Nanobody variants against an ABM domain protein

The target was an ABM domain-containing protein from Actinomycetes, and the sequence used may represent one domain of it. The site covered a helical stretch, neighbouring strands and a connecting loop.

Target sequence: MFSLVVQMEVQPERRDEFLAGMAANAEASVRDEPGCLRFDVCSVEGDDNRFVLYELYTDAAAFAAHKAAPHFARWRTVAEQVLVAQVNTPGQLLVTHTAEESA

Starting nanobody (VHH): EVQLVESGGGLVQPGGSLTLSCAASGFTDDFDSMAWYRQAPGKKRELVAGIRYSGSAKYMDSVKGRFTISRDNAKNSVYLQMNSLRAEDTAVYYCARGNVYDFGRESSWGSWGQGTLVTVSS

A model of the two together, with the target as the first chain:
């Protein structure tokens, strides 16, 4: 499975706009993309203007489909107005456990 | 890995023109922003122009009206049209690519080219 960790720095005055746009993108990604398995958005302790995303896709082709989706295009329009920068760290999921299965 | 290859540098007289090109190759997970930086001898590397995936561009003040940045998203390429060149434009020009929205944040760019030399002299 293809994993993506994203670190985002957000303009302080546009934080609410970022959260609304990111929440919509995360919801649509899981709802509308059969290959999007997970899309978590996390705050960073001690920094109100930084966020970490954890995204999981069935494979690299599913991630390419994510980037081609209409909700991603809408997110990109928001991102250009609210972000300072982001760093993407792609990888593969090697081990996973859920609280219901392996806690 | 992403590779960036610049071309189009050279020697030109004051008032002349050059077009710089930069093509990205290899696997890319970033296609939002591309930029040109330059570094003159003995100076820090500085942003010249940046462009978002949408085509929205930003320029340093000293090049506004003379330089035009453009991109071809299908070819993963960025261009810099440089007109009315001056001696102070002499520098190595670097292409950068990454998910950077404040283009002056030099440390945030994910990929850099090796540079192409532009010399403006009589």
């Amino acid at each position: 499975m293809f994993s993506l960790v994203v670190q985002m720095e957000v303009q302080p005055e546009r934080r609410d706009e970022f959260l609304a746009g990111m929440a919509a993108n995360a919801e649509a990604s899981v709802r509308d993309e059969p290959g999007c398995l997970r899309f978590d958005v996390c705050s960073v302790e001690g920094d109100d203007n930084r966020f970490v995303l954890y995204e999981l896709y069935t494979d690299a082709a599913a991630f390419a489909a994510h980037k081609a989706a209409p909700h991603f295009a809408r997110w990109r329009t928001v991102a250009e107005q609210v972000l300072v920068a982001q760093v993407n760290t792609p990888g593969q999921l090697l081990v996973t456990h859920t609280a219901e299965e392996s806690a | 890995e992403v590779q960036l290859v610049e071309s189009g540098g050279g020697l030109v007289q004051p008032g002349g023109s050059l077009t710089l090109s930069c093509a990205a190759s290899g696997f890319t997970d970033d296609f939002d922003s591309m930029a040109w930086y330059r570094q003159a001898p003995g100076k820090k590397r500085e942003l010249v122009a940046g462009i978002r995936y949408s085509g929205s561009a930003k320029y340093m003040d000293s090049v506004k009206g003379r330089f035009t940045i453009s991109r071809d998203n299908a070819k993963n390429s960025v261009y810099l049209q440089m007109n009315s060149l001056r001696a102070e434009d002499t520098a190595v020009y670097y292409c950068a690519r990454g998910n950077v929205y404040d283009f002056g944040r030099e440390s945030s760019w994910g990929s850099w080219g090796q540079g192409t030399l532009v010399t403006v002299s009589s």

Numbering runs sequentially along each chain, not by an antibody scheme. The target presented K67, F72, R76, A79 and E80 on helices, L83 on a loop, and E9, V84, A85, Q86 and N88 on strands. Nothing was measured; all structures and outcomes came from computational prediction. Each trial edited the current lead, initially the starting nanobody, and was compared with it.

1. R52Y in CDR2 and Y101R in CDR3 together gave a poorer predicted binder. R52 had rested against target E80, while Y101 had covered target A79, E80, L83, V84 and A85 and made a backbone hydrogen bond with V84. The variant could not be placed reliably. Arginine may have suited that largely nonpolar patch badly, but either edit could have contributed.

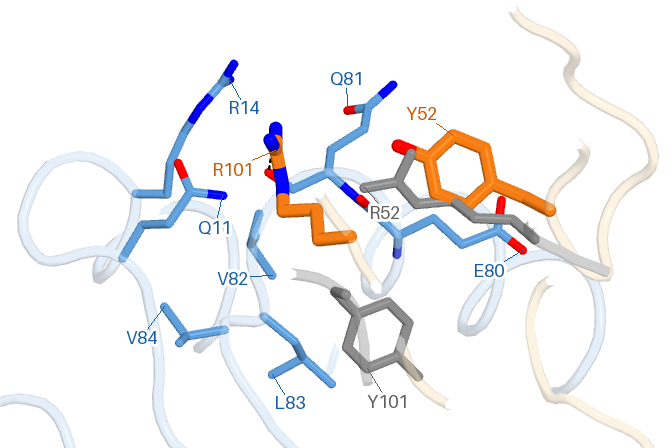
R52Y and Y101R near target E80, L83 and V84, with old side chains gray, new ones orange and target residues blue. Only one of the repeated predictions is pictured each time, with dashes for its possible hydrogen bonds; a bond that most other predictions lack is treated as absent in the text.

2. D32E in CDR1 with D102M in CDR3 was expected to reduce affinity. D32 had no lasting contact, whereas D102 had bonded to target V84, backbone to backbone. That made D102M the likelier cause, although there was no dependable complex to inspect.

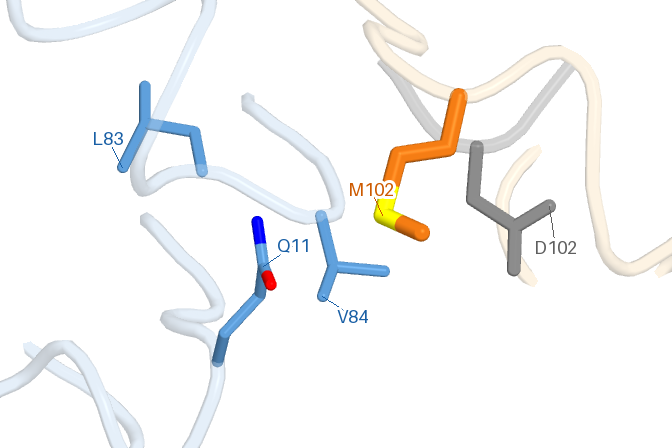
D102M beside target Q11, L83 and V84.

3. With Y101L alone, the modelled interaction got weaker, and the binding orientation became uncertain. Leucine is hydrophobic but lacks tyrosine's reach and flat ring, so it probably could not cover the patch around target L83 and V84 as well.

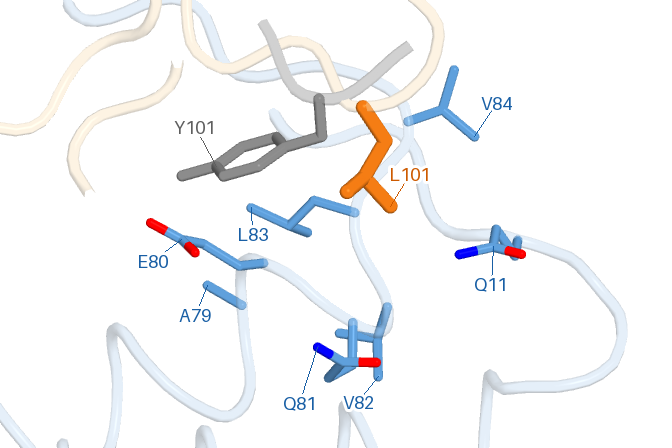
Y101L with target A79, E80, L83 and V84.

4. N99E in CDR3 was predicted to stabilize the complex greatly. Like asparagine, glutamate lay against target Q86 and bonded to its backbone, but it added a salt bridge to target R76 and a hydrogen bond to target N88. Its extra length and negative charge apparently let it engage helix and strand at once. Elsewhere, binder R52 gained a salt bridge to target E80, and binder Y101 gained a hydrogen bond to target R76 while losing contact with A85. This variant became the current lead.

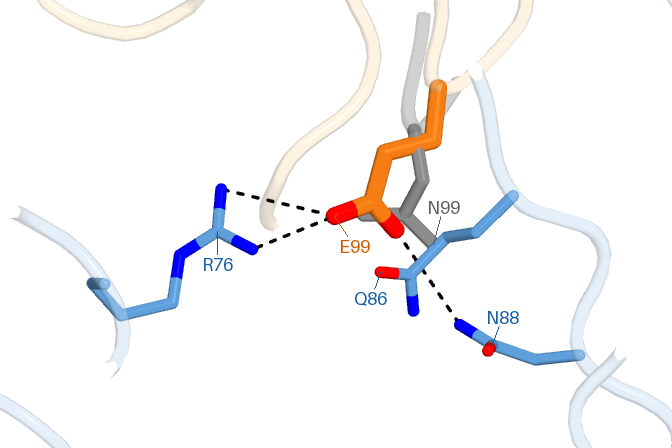
N99E among target R76, Q86 and N88.

5. Pairing F31L in CDR1 with Y53F in CDR2 weakened the modelled interaction. F31 had touched target K67, F72 and R76, and leucine reached only the latter two. Neither residue at binder position 53 held a steady contact, and binder Y101 picked up packing against target A79. Losing the ring at 31 was a plausible cause, though it was not tested alone.

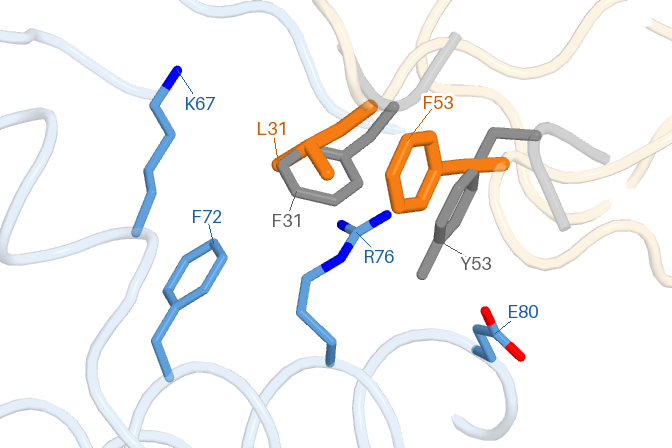
F31L and Y53F with target K67, F72, R76 and E80.

6. Y101E was expected to reduce affinity sharply. In the current lead, the tyrosine had hydrogen-bonded to target R76 and leaned on E80, L83 and V84. No convincing complex emerged with glutamate, which presumably sacrificed the ring's packing while bringing a like charge close to target E80.

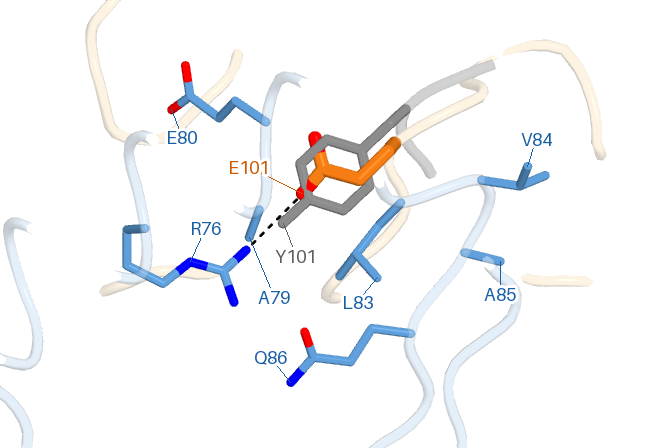
Y101E near target R76, E80, L83 and V84.

7. S108N in CDR3 made a poorer predicted binder. Serine had only grazed target E9, V84 and A85. Asparagine settled against A85, but binder R105 lost its packing on target V84. A larger polar group may have been a poor match for these nonpolar residues, even though it added contact.

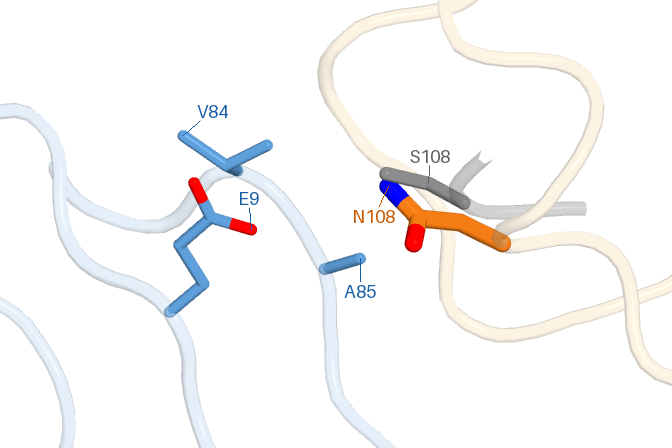
S108N beside target E9, V84 and A85.

8. D102M, this time alone, was predicted to destabilize the complex severely and left no trustworthy pose. Aspartate's only steady contact had been the backbone bond to target V84, which methionine could in principle also make, so the contacts did not explain the result. The aspartate may have helped shape CDR3.

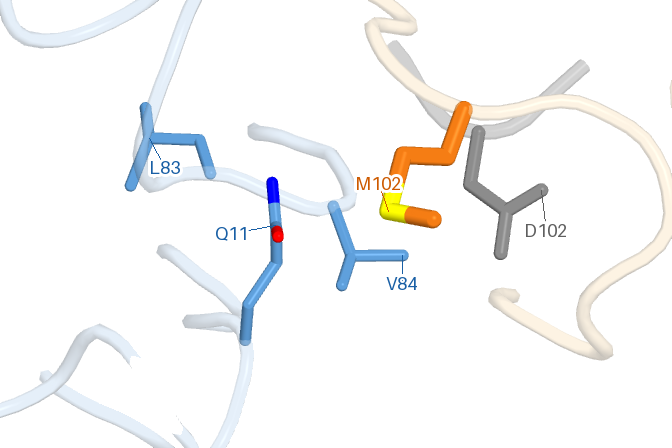
D102M with target Q11, L83 and V84.

9. Y101W together with R105H, both in CDR3, produced a far poorer predicted binder. R105 had formed a salt bridge with target E9 and, like binder Y101, had rested on target V84. The new contacts could not be assigned. Histidine is shorter and mostly neutral, while tryptophan is bulkier than tyrosine and lacks its hydroxyl, so either could have been responsible.

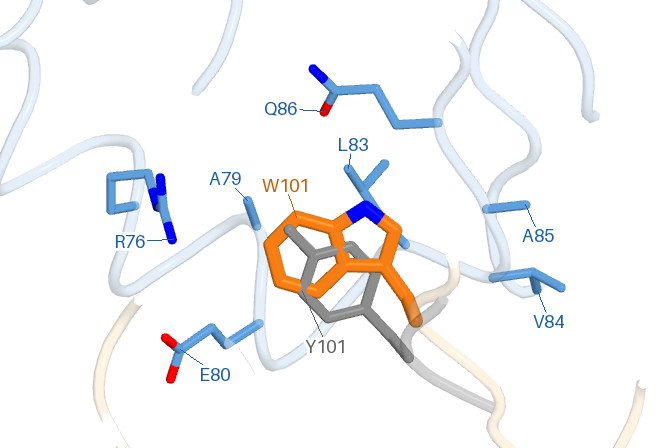
Y101W among target R76, E80, L83 and V84.

10. The modelled interaction got much weaker with Y101V, and the nanobody had no well-defined placement. Short, branched valine could not supply tyrosine's hydrogen bond to target R76 and probably could not span E80, L83 and V84. As with leucine, hydrophobicity alone seemed insufficient.

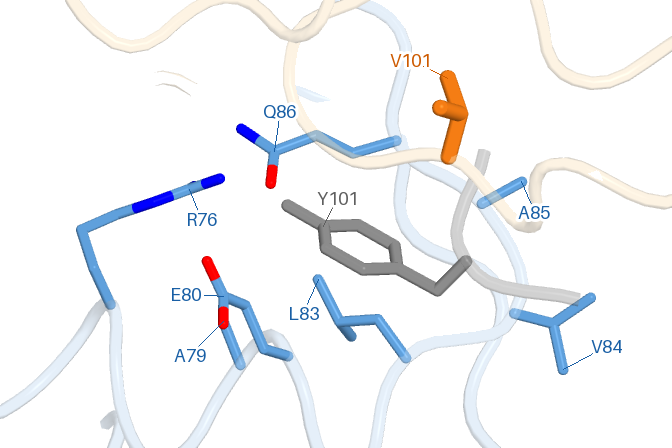
Y101V near target R76, E80, L83 and V84.

11. R105I was expected to reduce affinity substantially, and it gave no reliable pose. Isoleucine might have replaced arginine's nonpolar contact with target V84, but it could not pair with target E9. This single edit suggested that the long, positively charged side chain mattered in its own right.

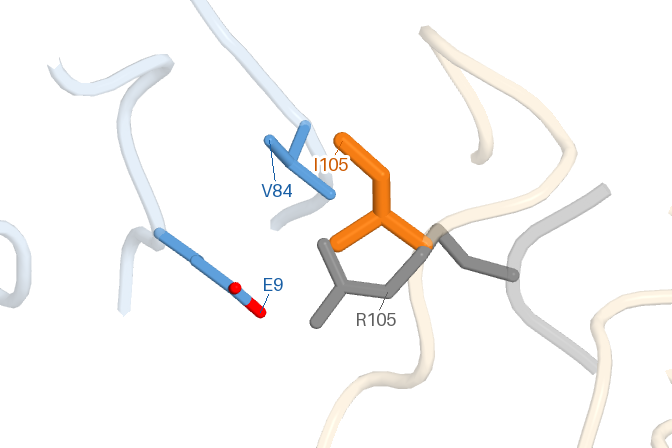
R105I beside target E9 and V84.

12. Y101R by itself was predicted to destabilize the complex strongly, leaving the binding geometry unresolved. Arginine had ample length, but it replaced the ring that had lain on target L83 and V84 with a flexible, charged chain. It may also have been repelled by target R76, tyrosine's hydrogen-bond partner.

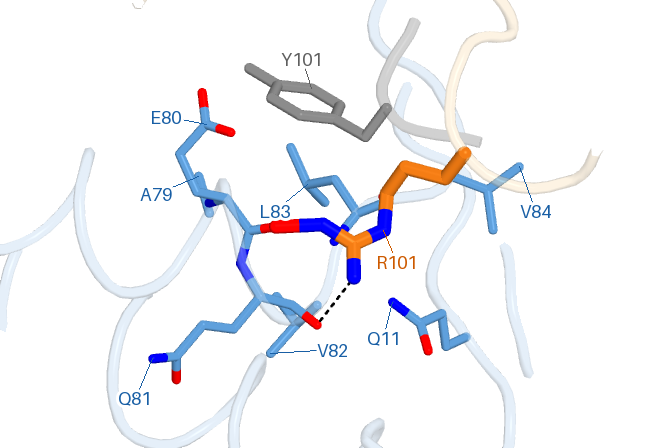
Y101R with target A79, E80, L83 and V84.

13. R52L in CDR2 was expected to enhance affinity. Arginine's salt bridge to target E80 gave way to simple packing of leucine against the same residue. Exposed salt bridges often yield little once the costs of shedding water and ordering a long side chain are paid, which may explain why leucine did better. The variant, carrying N99E and R52L, became the current lead.

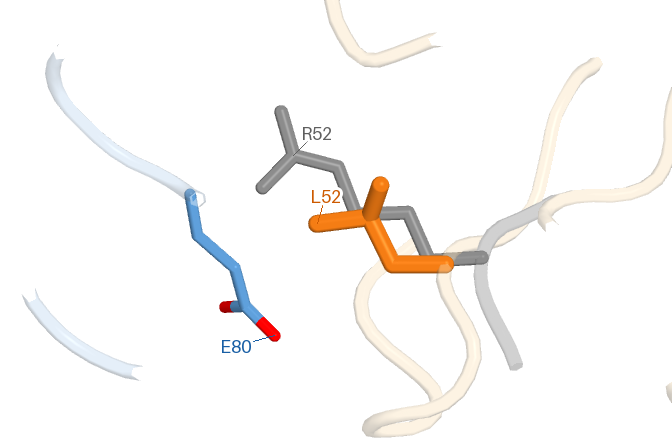
R52L next to target E80.

14. E99N, which restored the starting residue, weakened the modelled interaction. The backbone bond and packing with target Q86 survived, but the salt bridge to target R76 and side-chain hydrogen bonds to Q86 and N88 disappeared. Binder F31 also lost target K67, and binder Y101 lost its bond to target R76. New contacts from binder Y53 and S54 to target R76 and E80, respectively, apparently did not compensate.

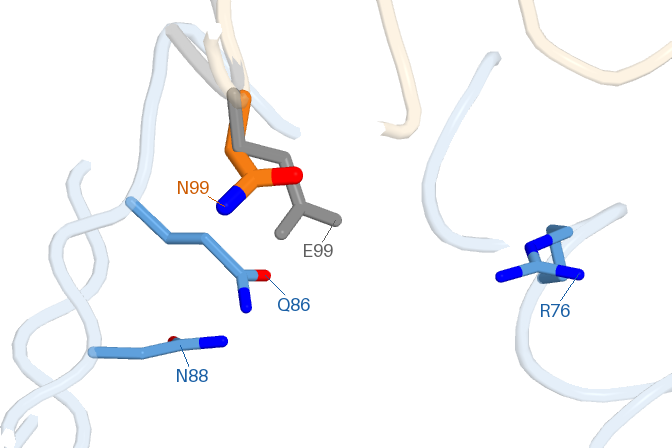
E99N among target R76, Q86 and N88.

15. Y101R, now tried with binder L52 in place, again gave a far poorer predicted binder with no credible pose. The CDR2 change had evidently not made tyrosine's bond to target R76, or its packing on A79, E80, L83 and V84, dispensable.

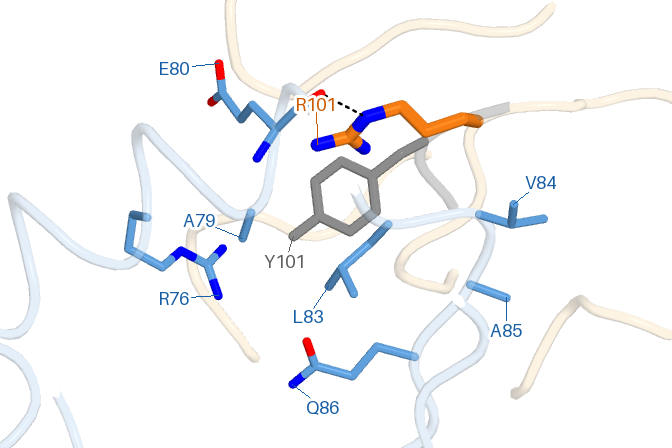
Y101R near target R76, A79, E80, L83 and V84.

16. F31W in CDR1 plus R105W in CDR3 was predicted to destabilize the complex greatly, and no arrangement could be modelled with confidence. Tryptophan may have been too large where F31 had met target K67, F72 and R76. However, R105W also removed the charge that paired with target E9, so the effect of F31W alone remained unknown.

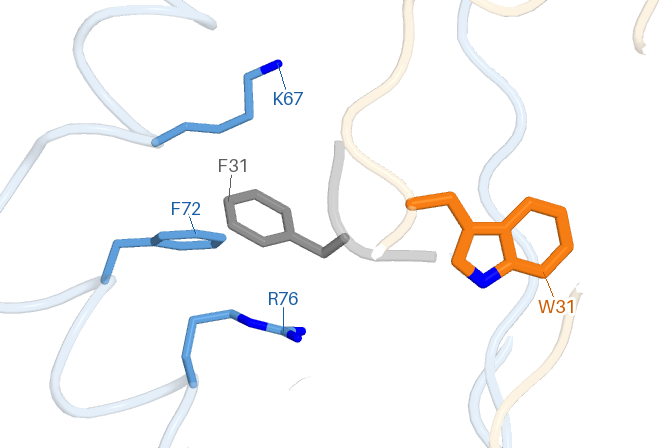
F31W, laid onto the earlier design's pose, with target K67, F72 and R76.

17. With G104D and S108L, both in CDR3, the modelled interaction got stronger. Position 104 had no persistent target contact before or after, while leucine packed against target A85, which serine had only brushed. Asparagine had also reached A85 yet fared worse, so nonpolar character may have been the difference. D104 could also have influenced the loop's shape, and neither edit was tested alone. Both were kept.

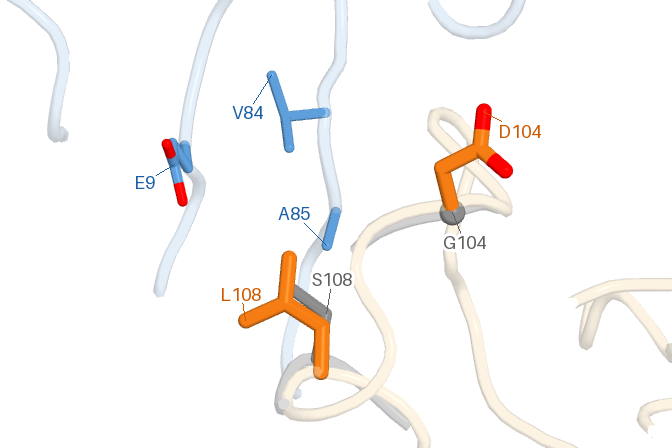
G104D and S108L with target E9, V84 and A85.

The best design overall came from trial 17 and carried R52L, N99E, G104D and S108L. It was a far better predicted binder than the start, with a confidently modelled interface.

Final sequence: EVQLVESGGGLVQPGGSLTLSCAASGFTDDFDSMAWYRQAPGKKRELVAGILYSGSAKYMDSVKGRFTISRDNAKNSVYLQMNSLRAEDTAVYYCARGEVYDFDRESLWGSWGQGTLVTVSS

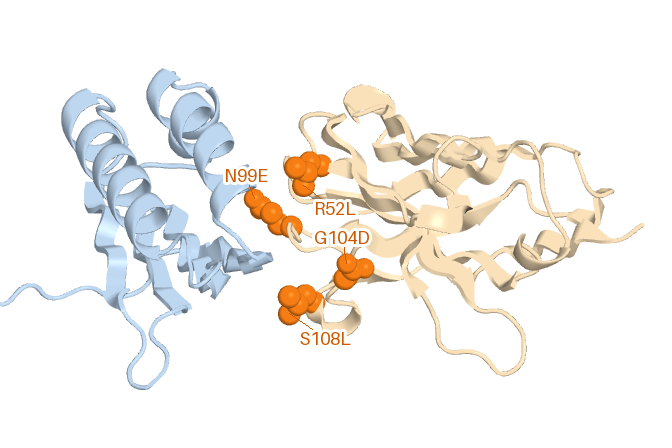
The whole final complex, with the target pale blue, the binder pale orange and side chains that differ from the start as orange spheres.

Against this target, the predictions favored a CDR3 that made backbone hydrogen bonds to the strand at target V84 and Q86 and reinforced them with specific side chains. On the binder, these were glutamate at 99 for target R76, Q86 and N88, tyrosine at 101 for target R76 and the surface around L83, and arginine at 105 for target E9. Aspartate was preferred to methionine at binder position 102, for reasons that stayed unclear.

Around that core, the predictions favored leucine at binder position 52 against target E80. Paired edits gave more tentative support to phenylalanine at 31 against the target's helical face, and to leucine at 108 against target A85, accompanied by binder D104. The final model also included hydrogen bonds from binder D29 to target N88 and binder S54 to target E80, plus a salt bridge from binder D30 to target K67, although those binder positions were never varied. The binder changes to avoid, on these predictions, were aliphatic or charged replacements for Y101, loss of the charged side chains at 99, 102 or 105, and asparagine at 108.